The target is [ribosomal protein bS18]-alanine N-acetyltransferase from an unclassified Oleiphilus.

Target sequence: MTSISFRDLCKADLDAVLNIERRAYPLPWSQKMLETSLGKDDCFGVERAGVLIGYAFVSYVLDEAHLLNICIDPAYARKGFGRKLLQYTVSKAIQKQANVFFLEVRESNRQAIDLYFSEGFNEVGVRPNYYPAAQGKENAVLMTLELSVDLQV

Starting minibinder: VSYRNRRIIFRFLALLRDGSMDERKARRFVEMMADFEEEDFDLLLEEYKEMDVDKEAVVKVLRLVRKAQEKKNPEVAEYVQRVIEEIEQ

Folding the sequences together gives this model.
């Protein structure tokens, strides 16, 4: 296992985030969207040897955590870092006393969907024609993870 | 419309649809919508039409949104009023 660390991100991290975002997605978030999220949302980074290799953005609706973006630098893909970043992000939502963790994922993104299932998420719906795609739009799958734990045993 | 605001809109309408909205939650949604622009309310109206939500319930909270905006963002408050009127038609 390679040594990694997690930290909060802020607007000063924009260039590093933008560089990864543009390499990771054919339809990346704009610079303005990334800058806005870094200023308004809970933003977490994962680093290896002091270099940012991934990030996740979370917003809150009431007591619900909502994953808006999660990304691992393609150069570091398929090494389990995405799972670790997701686990870290969920733990931060639990610390904030969120009751549920929501996410939306492209229907075609089977790898991410399988990861979310393996981490205990359940599919709860579909948003038709939600994401832009090369030809028109693509559905989003809605998934949730219940975070409330009944400690009365 | 940002993904942050899409999540707010979806959860707002879903809670109203499910009968889970109360006064405290409504006030928090008013706060979360404080920086909404006309396009955000356009999406809200579009999604309202797709979701089977009681129109009186939606309008009740939108009136609170309009009132919260009247002094700070009067153009947005006027736009919210037009959305209310379209829902009530």
């Amino acid at each position: 296992m390679t040594s990694i660390s997690f930290r909060d991100l802020c607007k000063a991290d924009l260039d590093a985030v933008l560089n990864i975002e543009r390499r990771a997605y054919p339809l990346p978030w704009s610079q303005k969207m990334l800058e806005t999220s870094l200023g308004k949302d809970d933003c977490f980074g994962v680093e290896r040897a002091g270099v940012l290799i991934g990030y996740a953005f979370v917003s809150y609706v009431l007591d619900e955590a909502h994953l808006l973006n999660i990304c691992i630098d393609p150069a570091y893909a398929r090494k389990g870092f995405g799972r670790k970043l997701l686990q870290y992000t969920v733990s931060k939502a639990i610390q904030k006393q969120a009751n549920v963790f929501f996410l939306e994922v492209r229907e075609s993104n089977r790898q991410a969907i399988d990861l979310y299932f393996s981490e205990g998420f359940n599919e709860v719906g579909v948003r038709p024609n939600y994401y832009p795609a090369a030809q028109g739009k693509e559905n989003a799958v809605l998934m949730t993870l219940e975070l409330s734990v009944d400690l009365q045993v | 419309v940002s993904y942050r605001n899409r999540r707010i809109i979806f959860r707002f309408l879903a809670l109203l649809r499910d009968g889970s909205m109360d006064e405290r939650k409504a006030r928090r949604f008013v706060e979360m919508m404080a920086d909404f622009e006309e396009e955000d309310f356009d999406l809200l109206l579009e999604e309202y039409k797709e979701m089977d939500v009681d129109k009186e319930a939606v309008v009740k909270v939108l009136r609170l949104v309009r009132k919260a905006q009247e002094k700070k963002n009067p153009e947005v408050a006027e736009y919210v009023q037009r959305v209310i009127e379209e829902i009530e038609q």

Every structure and outcome here is a computed prediction, with no experimental confirmation.

## Trial 1: Y3P+R6D

In the binder's first helix, Y3 rests against target W29, M33, Y130 and Y131, and R6 against Y130. Does Y3P+R6D hurt predicted binding?

No, it helps, and this design becomes the baseline. P3 keeps target W29 and M33 and adds L68, while D6 forms a salt bridge with target R127 and a hydrogen bond to Y130. An acid probably suits R127 despite target E104 nearby, though either mutation could supply the gain.

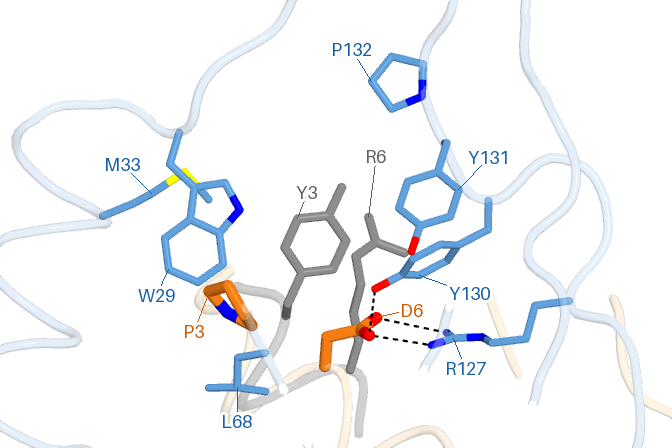
Y3P+R6D near target W29, M33, R127 and Y130, with old side chains gray, new ones orange and target residues blue. Only one of the repeated predictions is pictured each time, with dashes for its possible hydrogen bonds; only those that persist from model to model count as bonds in the text.

## Trial 2: L15H+M32A

Binder L15 grazes target L62, and M32, in helix 2, lies against target V61 and L62. Should we expect tighter or looser binding after L15H+M32A?

Looser, so the baseline stays. H15 settles against L62, but A32 has no lasting contact. Losing methionine's hydrophobic cover may outweigh anything histidine adds.

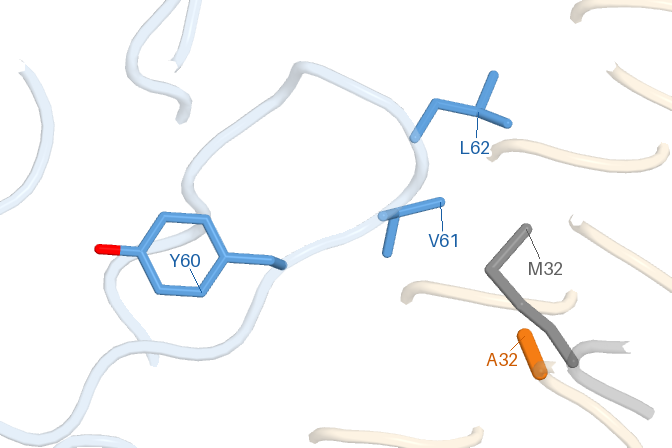
M32A beside target Y60, V61 and L62.

## Trial 3: D6Y+R7F

Binder D6 pairs with target R127. Its neighbor R7 touches target H66 and L68, hydrogen-bonds to the L67 backbone and forms a salt bridge with E104. Should we prioritize D6Y+R7F when choosing binders to make?

No, predicted binding falls sharply. Y6 still hydrogen-bonds to R127, and F7 meets target V61, H66 and F102, but neutral rings apparently cannot replace the charge pairs.

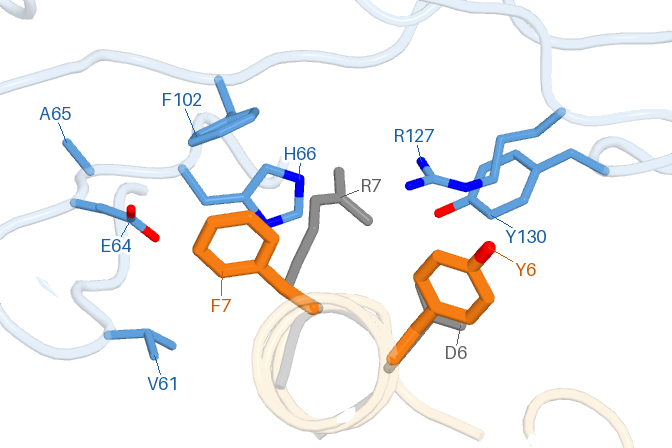
D6Y+R7F with target V61, H66, F102, R127 and Y130.

## Trial 4: D6E+L15I

Binder D6 engages target R127 and Y130, while L15 skims target L62. Following D6E+L15I, how does the binder compare with the baseline?

It is predicted to bind far worse. E6 keeps the hydrogen bond to Y130 but loses the salt bridge, and binder F10 leaves target L142. Since I15 is as peripheral as leucine, the likelier cause is glutamate's extra length misplacing the charge.

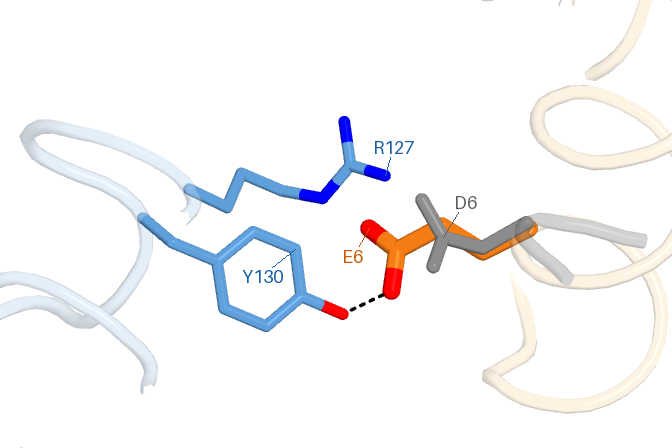
D6E beside target R127 and Y130.

## Trial 5: L15Y+E47L

Binder L15 hardly reaches target L62, and E47, in helix 3, forms a salt bridge with target R127. Does L15Y+E47L hurt modelled binding?

No, it helps, and both mutations join the baseline. Y15 lies against target L62 and E64 and hydrogen-bonds to E64, while L47 only brushes R127. Tyrosine's reach and hydroxyl plausibly help, and E47 may be dispensable because binder D6 already pairs with R127.

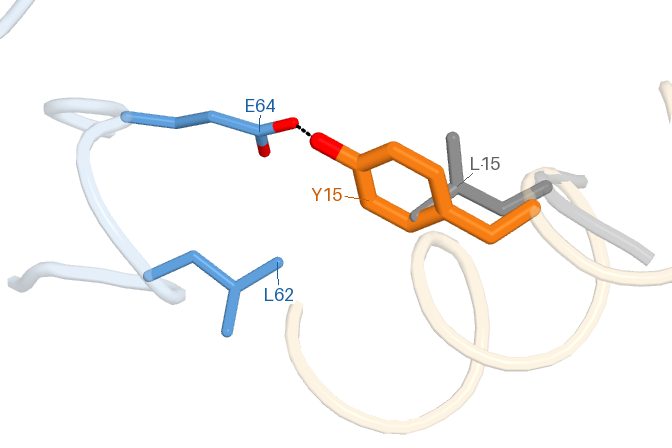
L15Y beside target L62 and E64.

## Trial 6: R7M+E75K

Binder R7 makes polar contacts with target H66, E104 and the L67 backbone, whereas E75, in helix 5, has no stable partner on the target. Is predicted binding tighter or looser after R7M+E75K?

Looser. M7 touches target V61 and H66 without those polar bonds, and binder P3, R11 and M32 each lose some packing. K75 stays out of contact, so suspicion falls on position 7.

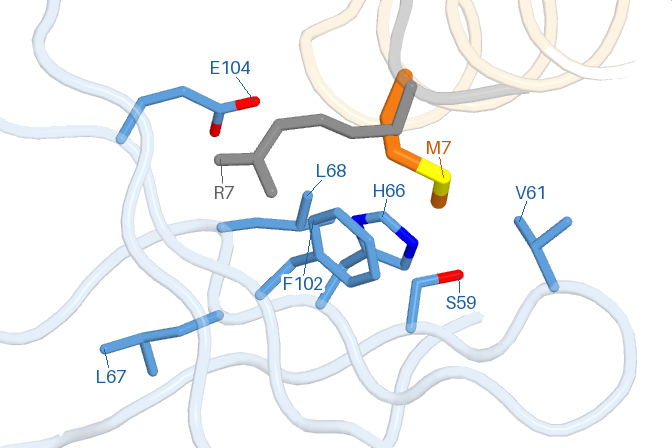
R7M among target V61, H66, L67, L68 and E104.

## Trial 7: R4T+D6L

Binder R4 forms a salt bridge with target D41, as binder D6 does with target R127. Does R4T+D6L deserve priority?

No, computed binding drops steeply. T4 hydrogen-bonds to target D41 and S59, L6 merely leans on target Y130, and binder R7 loses its hydrogen bonds. New contacts elsewhere, including a salt bridge from binder R28 to target D63, seem unable to repay the lost charge pairs.

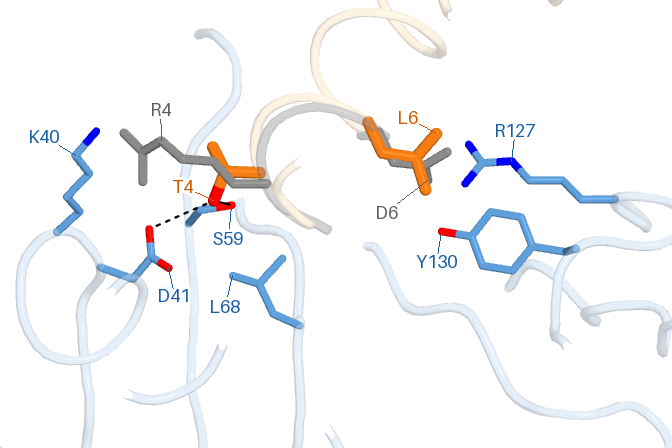
R4T+D6L with target D41, S59, R127 and Y130.

## Trial 8: P3A+R11Y

Binder P3 nestles against target W29, M33 and L68. Binder R11 lies across target V61, H66 and F102 and pairs with E64. How does P3A+R11Y compare with the baseline?

Predicted binding is far worse. The binder cannot be placed reliably on the target, so there are no new contacts to explain the result or separate the mutations.

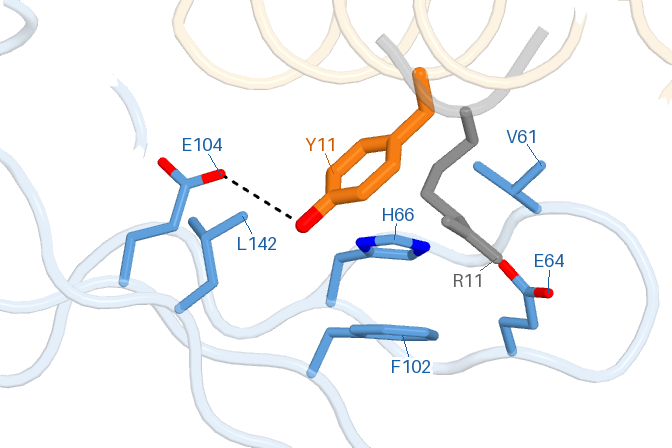
R11Y with target V61, E64, H66 and F102.

## Trial 9: R7K+R28W+L43H

Binder R7 bonds with target H66, L67 and E104, binder R28 rests on target L62, and binder L43 makes no consistent contact. Does R7K+R28W+L43H hurt predicted binding?

No, it helps, and all three enter the baseline. K7 keeps the E104 salt bridge and trades arginine's hydrogen bonds for one to target Y130, though it approaches positive R127. W28 spreads over target Y60, V61 and L62, while binder M32 loses contact and H43 makes none. The broad ring may cover this hydrophobic patch better, but its contribution is not isolated.

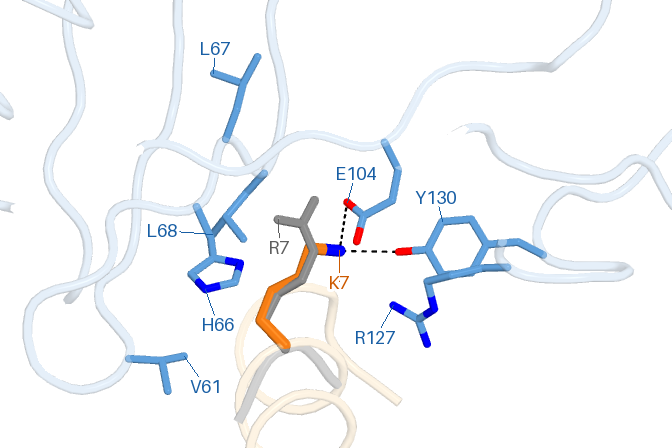
R7K among target H66, L68, E104, R127 and Y130.

## Trial 10: K7L+I8L+L47E

Binder K7 bonds with target E104 and Y130, while binder I8 and L47 just graze target V61 and R127, respectively. Do we expect tighter or looser binding after K7L+I8L+L47E?

Much looser. L7 makes only nonpolar contact with target V61, H66 and L68, and L8 remains marginal. E47 regains its salt bridge to R127, which apparently cannot offset losing the positive charge beside E104.

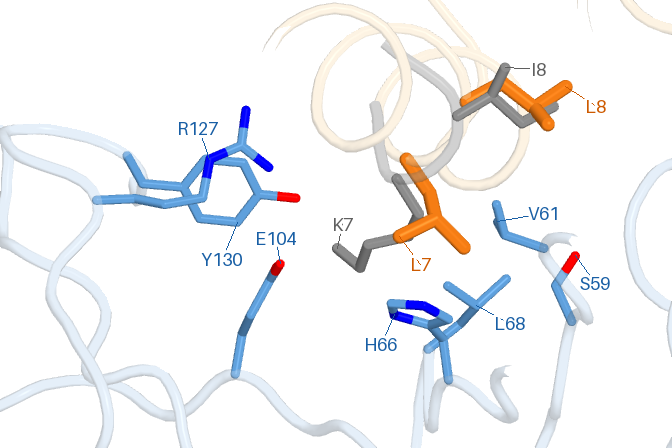
K7L+I8L with target V61, H66, L68 and E104.

## Trial 11: D6Y+R11H

Binder D6 holds target R127 and Y130, and binder R11 spans target V61, E64, H66 and F102. Should D6Y+R11H be high on our list to make?

No, predicted binding falls a long way, and no trustworthy arrangement of the complex emerges. Removing the charges that face R127 and E64 is a plausible cause, without contacts to confirm it.

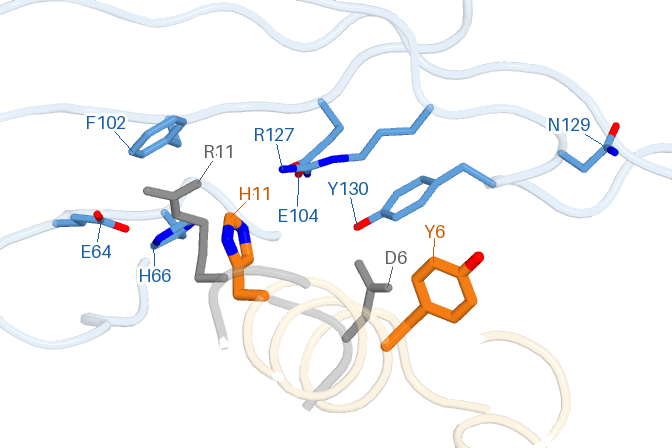
D6Y+R11H with target E64, H66, F102, R127 and Y130.

## Trial 12: D6R+F10P

Binder D6 pairs with target R127, and F10, a helical turn along, presses against target R127 and L142. Where does D6R+F10P leave the binder relative to the baseline?

Far behind in modelled binding. R6 scarcely reaches target Y130, P10 only skims R127, and binder K7 loses its hydrogen bond to Y130. Arginine probably repels R127, and proline this far into the helix may distort it.

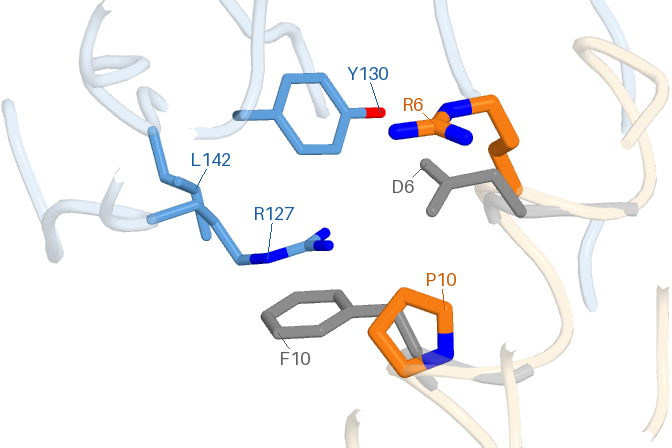
D6R+F10P beside target R127, Y130 and L142.

## Trial 13: D6R+W28R+V58A

Binder D6 engages target R127 and Y130, W28 covers target Y60, V61 and L62, and V58, in helix 4, has no lasting target contact. Does D6R+W28R+V58A hurt predicted binding?

Yes, it does. R6 and A58 find no steady partner, and binder K7 loses its bond to Y130. However, R28 bonds with target D63 and the L62 backbone, binder M32 regains contact, and binder D35 pairs with target K40. These gains, and keeping F10, may explain why the loss is milder than in trial 12.

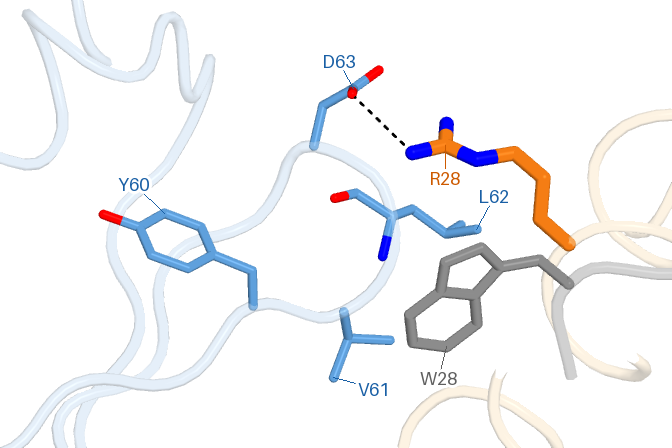
W28R beside target Y60, V61, L62 and D63.

## Trial 14: D6A+F10N

Binder D6 and F10 both meet target R127, and also touch target Y130 and L142, respectively. Is computed binding tighter or looser after D6A+F10N?

Much looser. A6 falls out of contact and N10 only brushes R127. With no repulsive charge or proline introduced, simply vacating this patch seems costly enough.

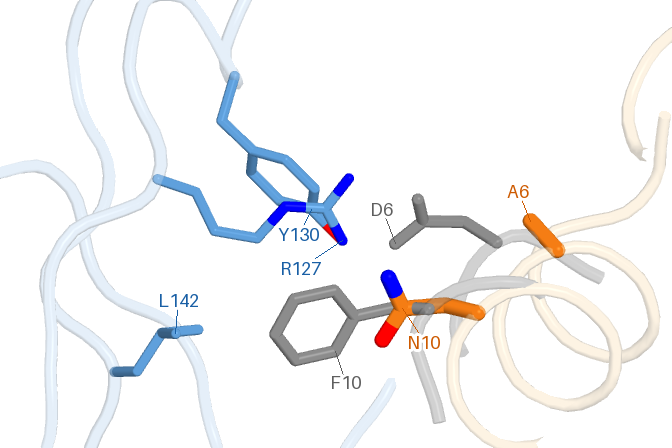
D6A+F10N beside target R127, Y130 and L142.

## Trial 15: D6K+K7A

Binder D6 and K7 face opposite charges on target R127 and E104, and both hydrogen-bond to target Y130. Is D6K+K7A worth prioritizing?

No, predicted binding falls heavily. K6 only rests against Y130, and A7 against target H66. The likely cause is the loss of those salt bridges and hydrogen bonds together.

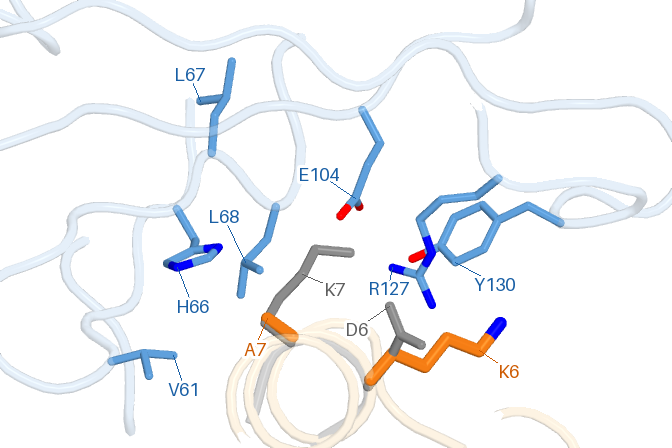
D6K+K7A with target H66, E104, R127 and Y130.

## Trial 16: D6L+W28I

Binder D6 bonds with target R127 and Y130, while binder W28 lies over target Y60, V61 and L62. Following D6L+W28I, how does the binder compare with the baseline?

It is expected to bind far worse, and its placement is too uncertain to read contacts from. Losing aspartate fits the earlier trials, though the smaller side chain at 28 may contribute.

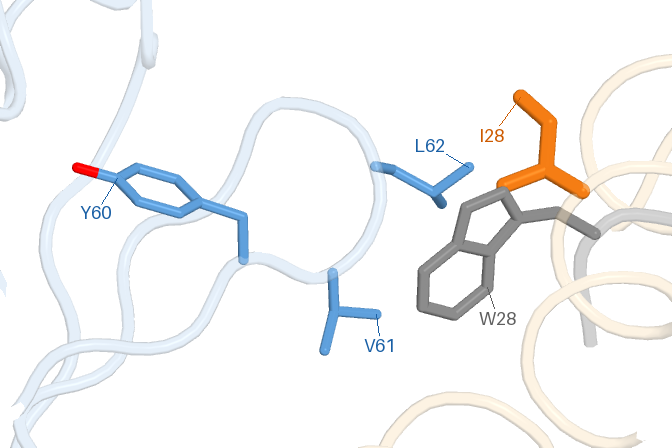
W28I beside target Y60, V61 and L62.

## What the target wants

The best design comes from trial 9. It carries Y3P+R6D+R7K+L15Y+R28W+L43H+E47L and is predicted to bind far better than the start, with a confidently modelled interface.

Final sequence: VSPRNDKIIFRFLAYLRDGSMDERKARWFVEMMADFEEEDFDHLLELYKEMDVDKEAVVKVLRLVRKAQEKKNPEVAEYVQRVIEEIEQ

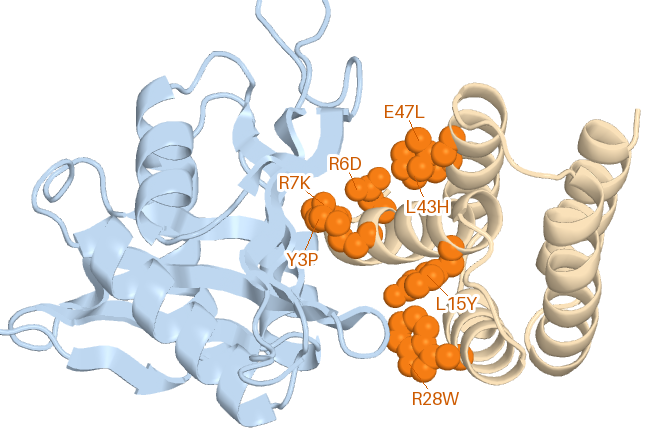
The final complex, with the target pale blue, the binder pale orange and side chains that differ from the start as orange spheres.

The predictions favor matched charges along the binder's first helix. The clearest preferences are aspartate at 6, facing target R127 and Y130, and lysine or arginine at 7, facing target E104. They also favor keeping binder R4 against target D41, R11 against target E64 and its neighbors, and F10 against target R127 and L142.

Around these, the favored binder has proline at 3 against target W29, M33 and L68, and tyrosine at 15 reaching target E64. In helix 2, aromatic W28 and F29 cover the target's hydrophobic Y60 to L62 stretch, with binder K25 also touching L62.

The predictions argue against replacing D6, even with glutamate, putting nonpolar residues at 7, or giving up F10 or R11. Because every trial combines mutations, each preference is an inference, and the remaining changes, L43H and E47L, may simply be tolerated.